Nanobody variants against a DUF86 domain-containing protein

The target is a bacterial DUF86 domain-containing protein.

Target sequence: MLRDSATLLDMLKAARLAVEFREGMDKGAFLNDPKTQSAILHQLLVLGEAAKRLSQEFREQHQKILWKKITGMRDKLIHEYDNVDLDEVWKTARSDIPRLIKQLEPLAPSKEENEP

Starting nanobody, numbered sequentially along the chain: ELQLVESGGGLVQAGGSLTVSCAASGRTSGRLYMGWSRQAPGKERELVAGIFGDGGTYYADTVKGRFTISRDNAKNTLYLQMNSLKPEDTAMYYCAALVYEGKSRISHYWGQGTQVTVSG

This is the structural model for those sequences.
Amino acid sequence: MLRDSATLLDMLKAARLAVEFREGMDKGAFLNDPKTQSAILHQLLVLGEAAKRLSQEFREQHQKILWKKITGMRDKLIHEYDNVDLDEVWKTARSDIPRLIKQLEPLAPSKEENEP
Amino acid sequence: ELQLVESGGGLVQAGGSLTVSCAASGRTSGRLYMGWSRQAPGKERELVAGIFGDGGTYYADTVKGRFTISRDNAKNTLYLQMNSLKPEDTAMYYCAALVYEGKSRISHYWGQGTQVTVSG
Repeated sequence: MLRDSATLLDMLKAARLAVEFREGMDKGAFLNDPKTQSAILHQLLVLGEAAKRLSQEFREQHQKILWKKITGMRDKLIHEYDNVDLDEVWKTARSDIPRLIKQLEPLAPSKEENEP
Repeated sequence: ELQLVESGGGLVQAGGSLTVSCAASGRTSGRLYMGWSRQAPGKERELVAGIFGDGGTYYADTVKGRFTISRDNAKNTLYLQMNSLKPEDTAMYYCAALVYEGKSRISHYWGQGTQVTVSG
């Protein structure tokens, strides 16, 4: 539980940075900006690695989150298979990551409500 | 067109240190990432450490505090300094690069690997 909470915060930090780096940019600008490409790839790697550190129990309790998609994106970036492209990276940063942030925010540590 | 050649592997005793190097030649543009992965017999290849084009570094939890990645841009060479080596660090160490080829394509480039064996 405590380890998973720290990992969720790491995931949120990486995910928010990826969205921030893409913000205000269209796809054409992204494809012509190697620095931004690298920054987003870095955060997607961090995100996927953190997702692999989450307990099996936590992932099983939250199966609406597409864990294999998150970790699979990291796997495409670092394995020997050459089927990675910036179209997929762009779609991930534009669509999948914002959705993931909304799913993770309720699960991360926050100010507790009063209990009876 | 990017070629990666690893060197510096060898036999070292537990607790010892070793530096492996990766000399890159050929294409120099579009390089988004360079790093090290390793594979022990019967195990999957795993990410060890890397440097992204934005300057960010990554370390696997299993090597944090013991391994340091760096690069010498003048020599176009990537280094992995490995300290406090353990028998479980025994593996073939591969240099890898991700290169943007244009038209949304990213290519992976790999070296042939250099063997690191930690005994004792």

All structures and effects on binding described here come from computation, not experiment.

1. After the binder mutation L32->F, the predicted interface is far less stable. In the starting design, which remains the reference, L32 of CDR1 rests against target L41. With phenylalanine there is no reliable bound pose, suggesting that the larger, rigid ring fits poorly here.

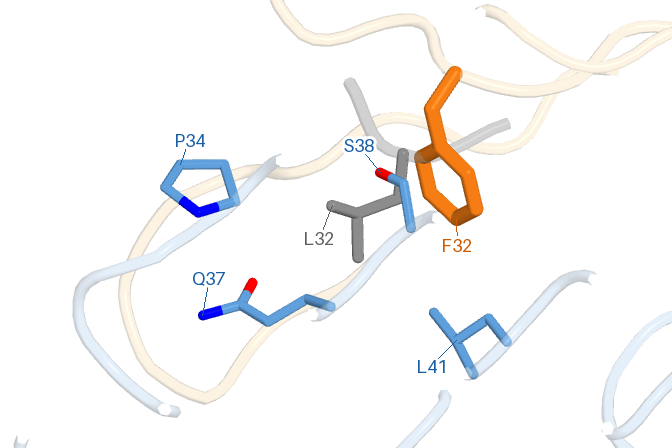
Binder mutation L32->F, with the old side chain gray, the new one orange, and target P34, Q37, S38 and L41 blue. Dashes in these pictures mark polar contacts in a single prediction; the text counts only contacts that most of the models share.

2. D54->K/L98->W sends predicted affinity sharply down. In the reference, D54 of CDR2 lies against target A39, and L98 of CDR3 grazes target L77. The variant cannot be placed with confidence, and either the charge reversal or the added bulk could be responsible.

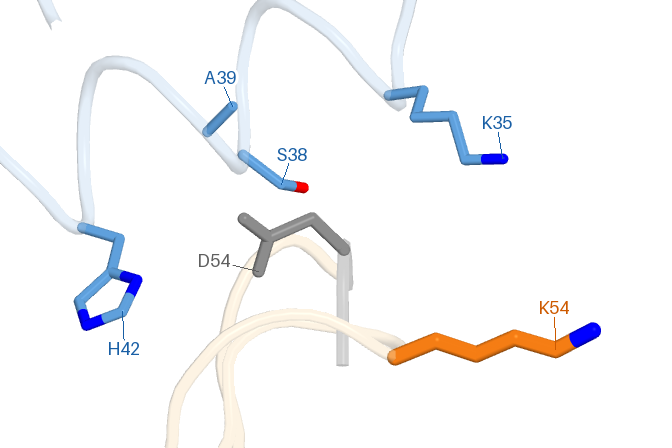
D54->K, with the variant laid onto the reference pose, near target K35, S38, A39 and H42.

3. The R31->I variant is predicted to bind about as well as the reference. Neither side chain at this CDR1 position makes lasting contact with the target, which probably explains why removing a charge matters so little. The mutation is not kept.

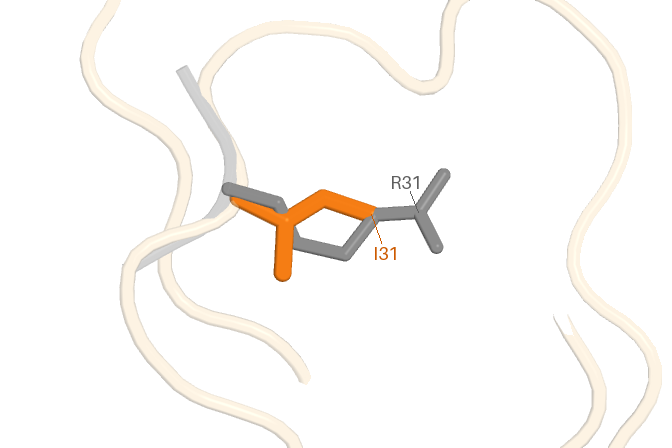
R31->I, with no target residue close enough to be drawn.

4. The modelled interface after F52->L/H108->V is far less stable. Binder F52 in CDR2 spans target L41, H42 and L45, while H108 in CDR3 hydrogen-bonds to the backbone of target K76. Leucine offers less surface, and valine's side chain cannot hydrogen-bond. Either loss might explain why no dependable pose emerges.

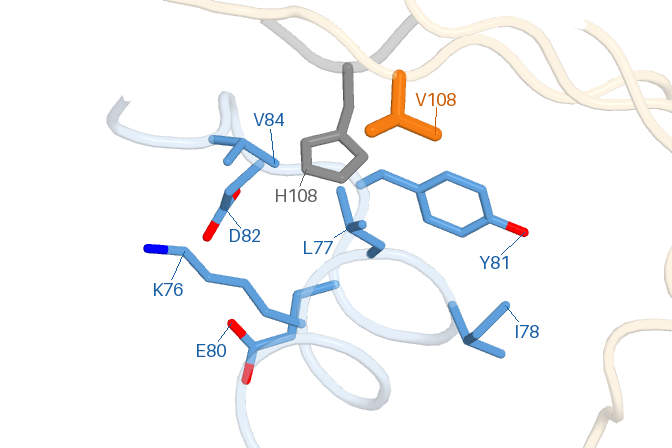
H108->V near target K76, L77, I78 and E80.

5. I106->L/H108->N leaves predicted affinity roughly flat. In CDR3, L106 still packs against target V84 and L86 but loses the backbone hydrogen bond to V84. Binder N108 trades the bond to target K76 for contact with target Y81, and binder L32 reaches target Q37. Gains and losses may cancel, and the reference stays.

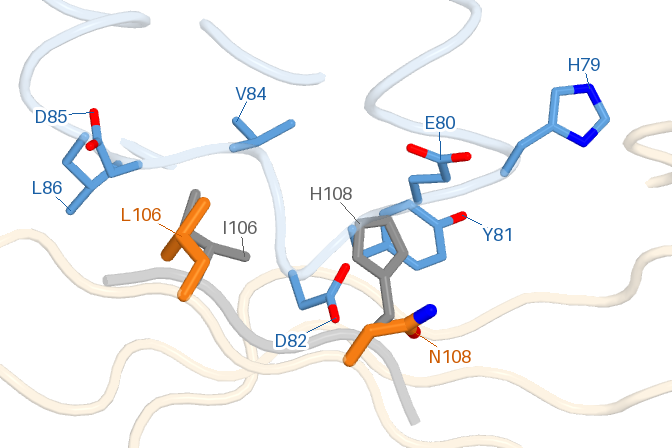
I106->L/H108->N near target E80, Y81, V84 and L86.

6. The Y100->R variant is predicted to bind better and becomes the reference. Like tyrosine, arginine at this CDR3 position lies against target L86, but it adds hydrogen bonds to target Q37 and the backbone of target L31. Its long stem and hydrogen-donating tip seem to suit this mixed surface. Elsewhere, binder L47 and H108 gain contacts with target E49 and E80 respectively, while binder S104 loses its hydrogen bond to target D87.

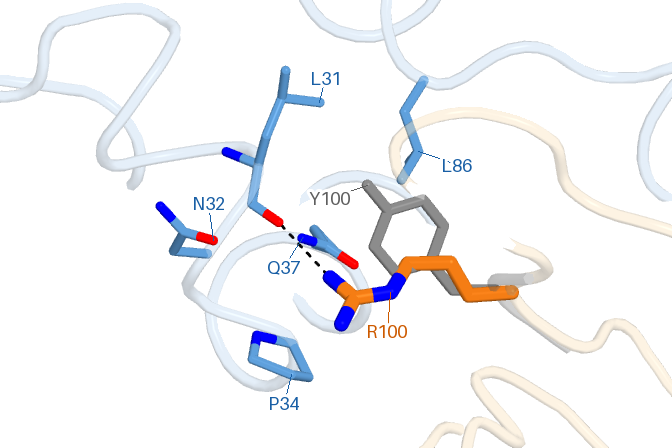
Y100->R near target L31, P34, Q37 and L86.

7. After Y33->I/D54->M, the interface is expected to be less stable. In CDR1, I33 reaches target L41 where tyrosine has no steady contact, and binder residue 54 shifts from target S38 and A39 to K35. Binder F52 loses target L41, binder L47 loses target E49, and binder T57 loses its backbone hydrogen bond to target H42. The new contacts apparently cannot make up for a disturbed CDR2.

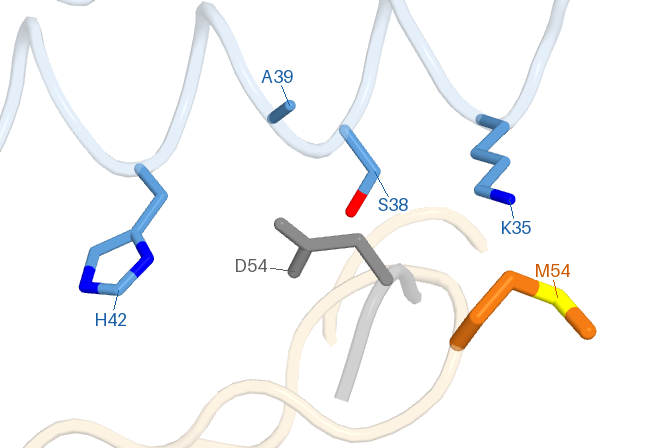
D54->M near target K35, S38, A39 and H42.

8. With F52->W/I106->F, predicted affinity drops steeply. In the reference, binder F52 covers target L41, H42 and L45, and binder I106 sits on target V84 and L86, pairing backbones with V84. The variant has no convincing pose. Both replacements are larger, so crowding at either site is plausible.

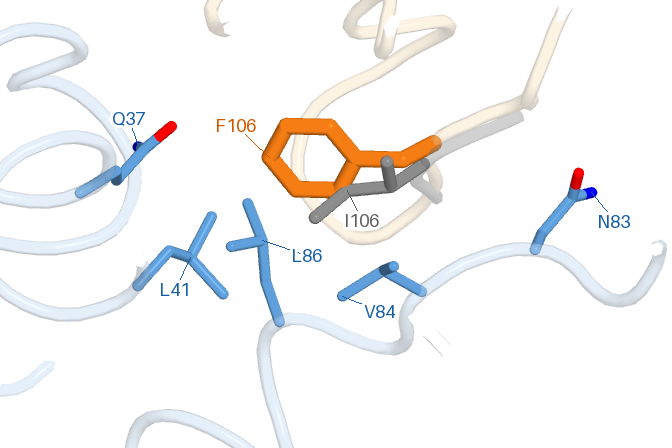
I106->F near target Q37, L41, V84 and L86.

9. The G53->V/L98->V variant is predicted to bind worse. In CDR2, V53 turns a glancing contact with target S38 into packing and a backbone hydrogen bond, but neighbouring binder D54 loses S38. The shorter binder V98 only brushes target L77, which leucine packs against. These losses may outweigh the gain, though the two mutations cannot be separated.

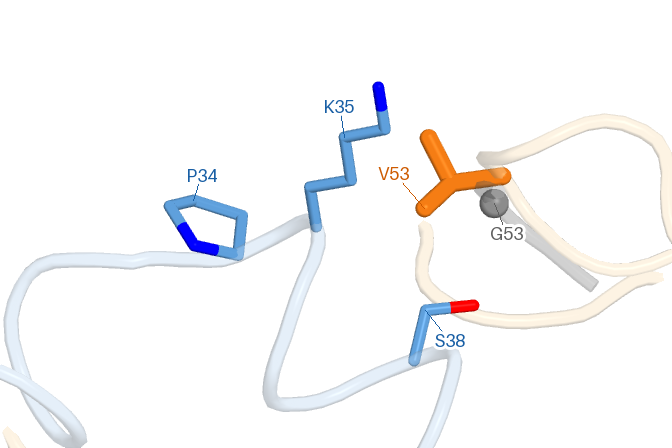
G53->V near target P34, K35 and S38.

10. With L32->F on the reference carrying R100, the computed interface is far less stable. Binder L32 here touches target L41 and makes a backbone hydrogen bond to target S38. Phenylalanine again leaves no trustworthy pose, so the change in CDR3 does not appear to offset the ring's cost.

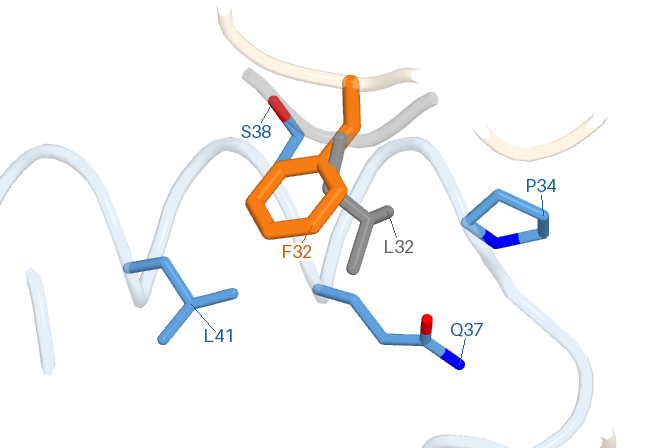
L32->F near target P34, Q37, S38 and L41.

11. S104->T/H108->Q moves predicted affinity up, and both CDR3 mutations join the reference. Binder T104 keeps serine's packing and backbone pairing with target L86, adding contact with target L31 and D87 and a hydrogen bond to target D85. Binder Q108 gives up packing against target E80 but bonds to the backbone of target D82 as well as K76. Threonine's extra methyl and glutamine's flexible amide could each contribute.

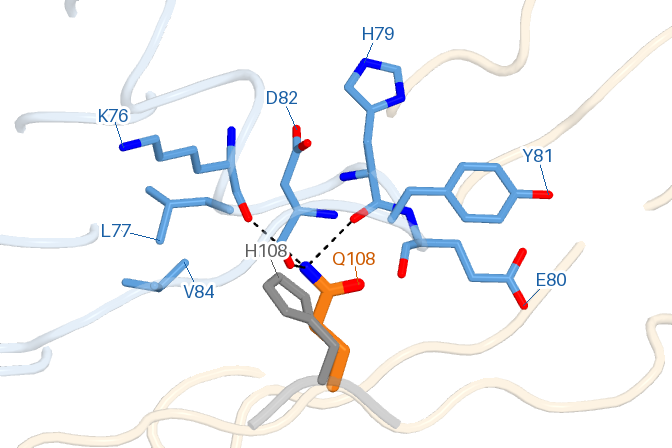
H108->Q near target K76, L77, E80 and D82.

12. The predicted interface after G56->I is less stable. This CDR2 position only skims target H42 with either residue, but its neighbours suffer: binder D54 leaves target S38 and A39 for K35, and binder T57 loses its backbone bond to target H42. A new salt bridge from binder E44 to target R74 and contact from binder Y58 to target H42 do not compensate. Glycine may allow a loop shape that isoleucine resists.

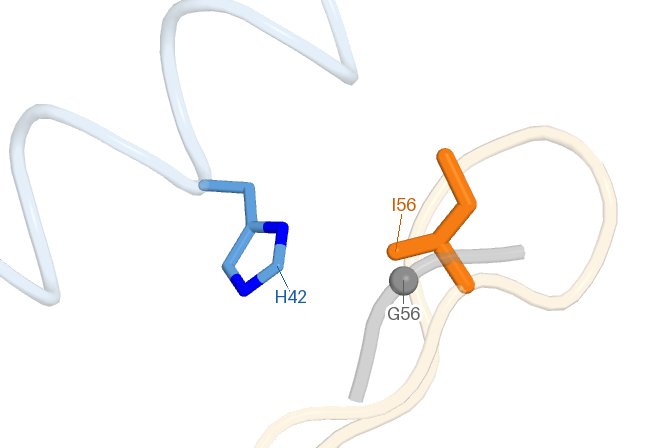
G56->I near target H42.

13. L32->T brings predicted affinity far down. The reference leucine packs against target L41 and bonds through its backbone to target S38, whereas the variant cannot be reliably positioned. Threonine is probably too short and polar to replace that hydrophobic contact, so avoiding bulk is not enough here.

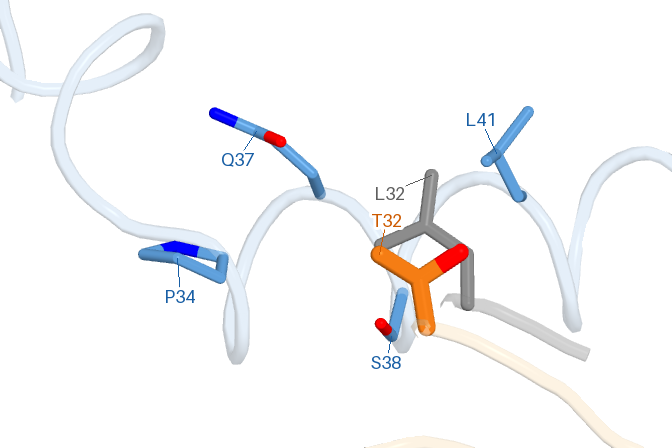
L32->T near target P34, Q37, S38 and L41.

14. The D54->S/I106->L variant is predicted to bind better and becomes the reference. Binder S54 keeps the contacts with target S38 and A39. Binder L106 keeps those with target V84 and L86, including the backbone bond lost in variant 5. The only addition is binder L32 touching target Q37, so the contacts do little to explain the gain or assign it to either mutation.

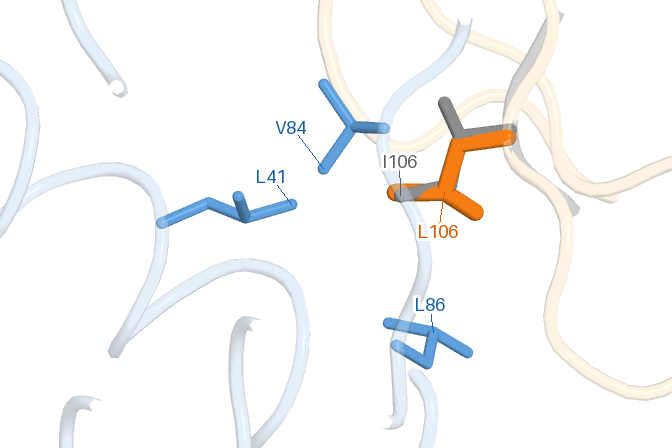
I106->L near target L41, V84 and L86.

15. After R100->F/S107->Q, the modelled interface is far less stable. Binder F100 still lies against target L86 but cannot make arginine's hydrogen bond to the backbone of target L31. Position 107, also in CDR3, hardly reaches target N83 before or after. The lost bond would fit the lesson of variant 6, although a cost from Q107 is not excluded.

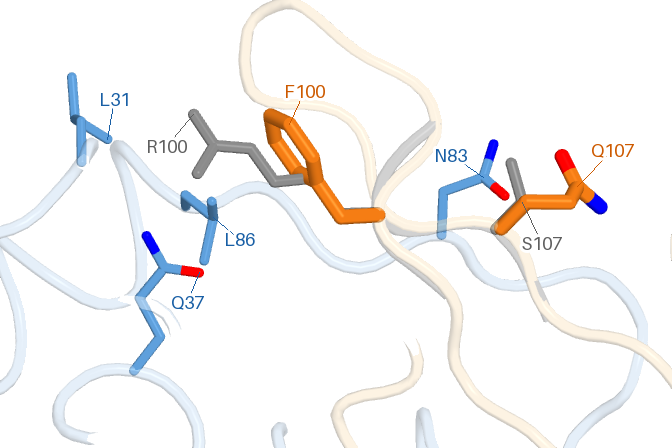
R100->F/S107->Q near target L31, Q37, N83 and L86.

16. For T57->S/Q108->Y, predicted affinity is down. In CDR2, S57 preserves the backbone hydrogen bond to target H42. Binder Y108 bonds to the backbone of target L77 instead of K76 and lies across target L77, I78 and E80. The added packing brings no net benefit, perhaps because the K76 bond or threonine's methyl matters more.

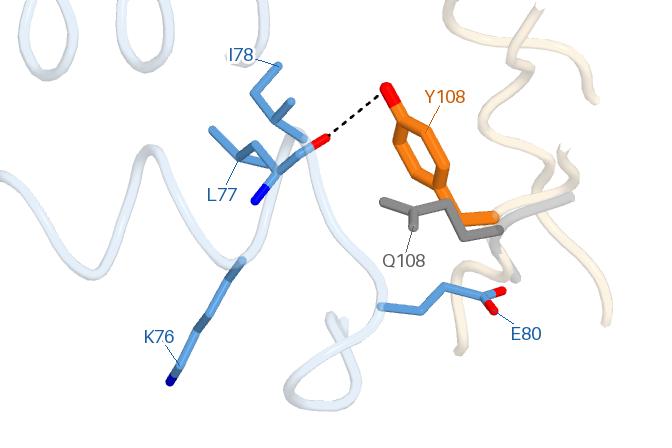
Q108->Y near target K76, L77, I78 and E80.

17. The L32->F variant of the current reference is predicted to bind worse. This time a pose is available: the ring touches target P34, Q37 and S38, but leucine's contact with target L41 and its backbone bond to S38 are gone. Phenylalanine seems unable to sit where leucine does, consistent with variants 1 and 10.

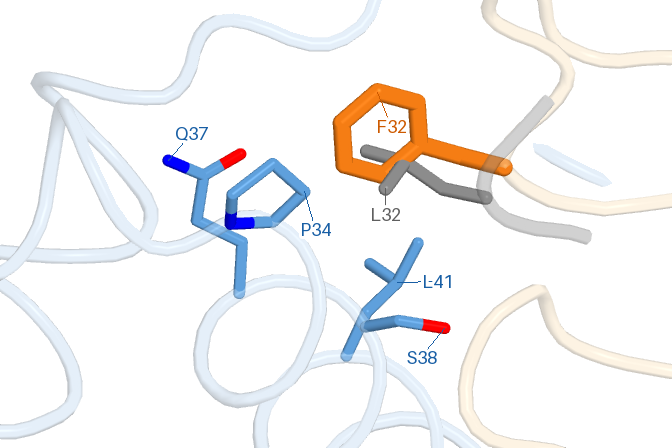
L32->F near target P34, Q37, S38 and L41.

18. The interface after F52->V/Q108->Y is expected to be far less stable. The mutations remove the binder ring that covers target L41, H42 and L45 and the amide that bonds to target K76, and no credible pose remains. Because variant 16 holds a pose with Y108, the small valine is the likelier cause, though it is not tested alone.

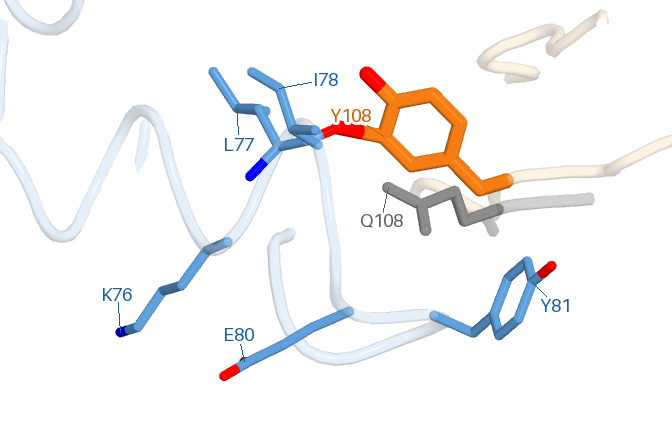
Q108->Y near target K76, L77, I78, E80 and Y81.

The best design overall is variant 14, which carries D54->S/Y100->R/S104->T/I106->L/H108->Q. It has a confidently modelled interface and is predicted to bind far better than the starting nanobody.

Final sequence: ELQLVESGGGLVQAGGSLTVSCAASGRTSGRLYMGWSRQAPGKERELVAGIFGSGGTYYADTVKGRFTISRDNAKNTLYLQMNSLKPEDTAMYYCAALVREGKTRLSQYWGQGTQVTVSG

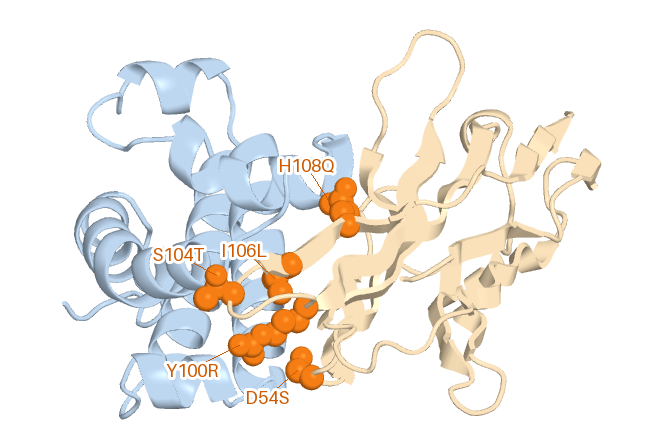
The whole final complex, with the target pale blue, the binder pale orange and the side chains that differ from the start as orange spheres.

Along the target helix bearing L41, H42 and L45, the predictions favor closely sized hydrophobic side chains: leucine at binder position 32 and, judging only from paired mutations, phenylalanine at 52. They also favor small CDR2 residues (G53, S54 and G56) and an intact backbone bond from binder T57 to target H42. Binder Y58 hydrogen-bonds to target E49, and binder D61 forms a salt bridge with target R53, though neither position is varied.

In CDR3, the predictions favor packing around target V84 and L86 combined with hydrogen bonds to the target backbone. Arginine at binder position 100 has the clearest support, while threonine at 104, an aliphatic residue at 106 and glutamine at 108 are supported only through paired mutations. The changes to avoid are phenylalanine or threonine at binder position 32, resizing 52, adding bulk at 53, 54 or 56, and trading the hydrogen bonds of R100 or Q108 for aromatic packing.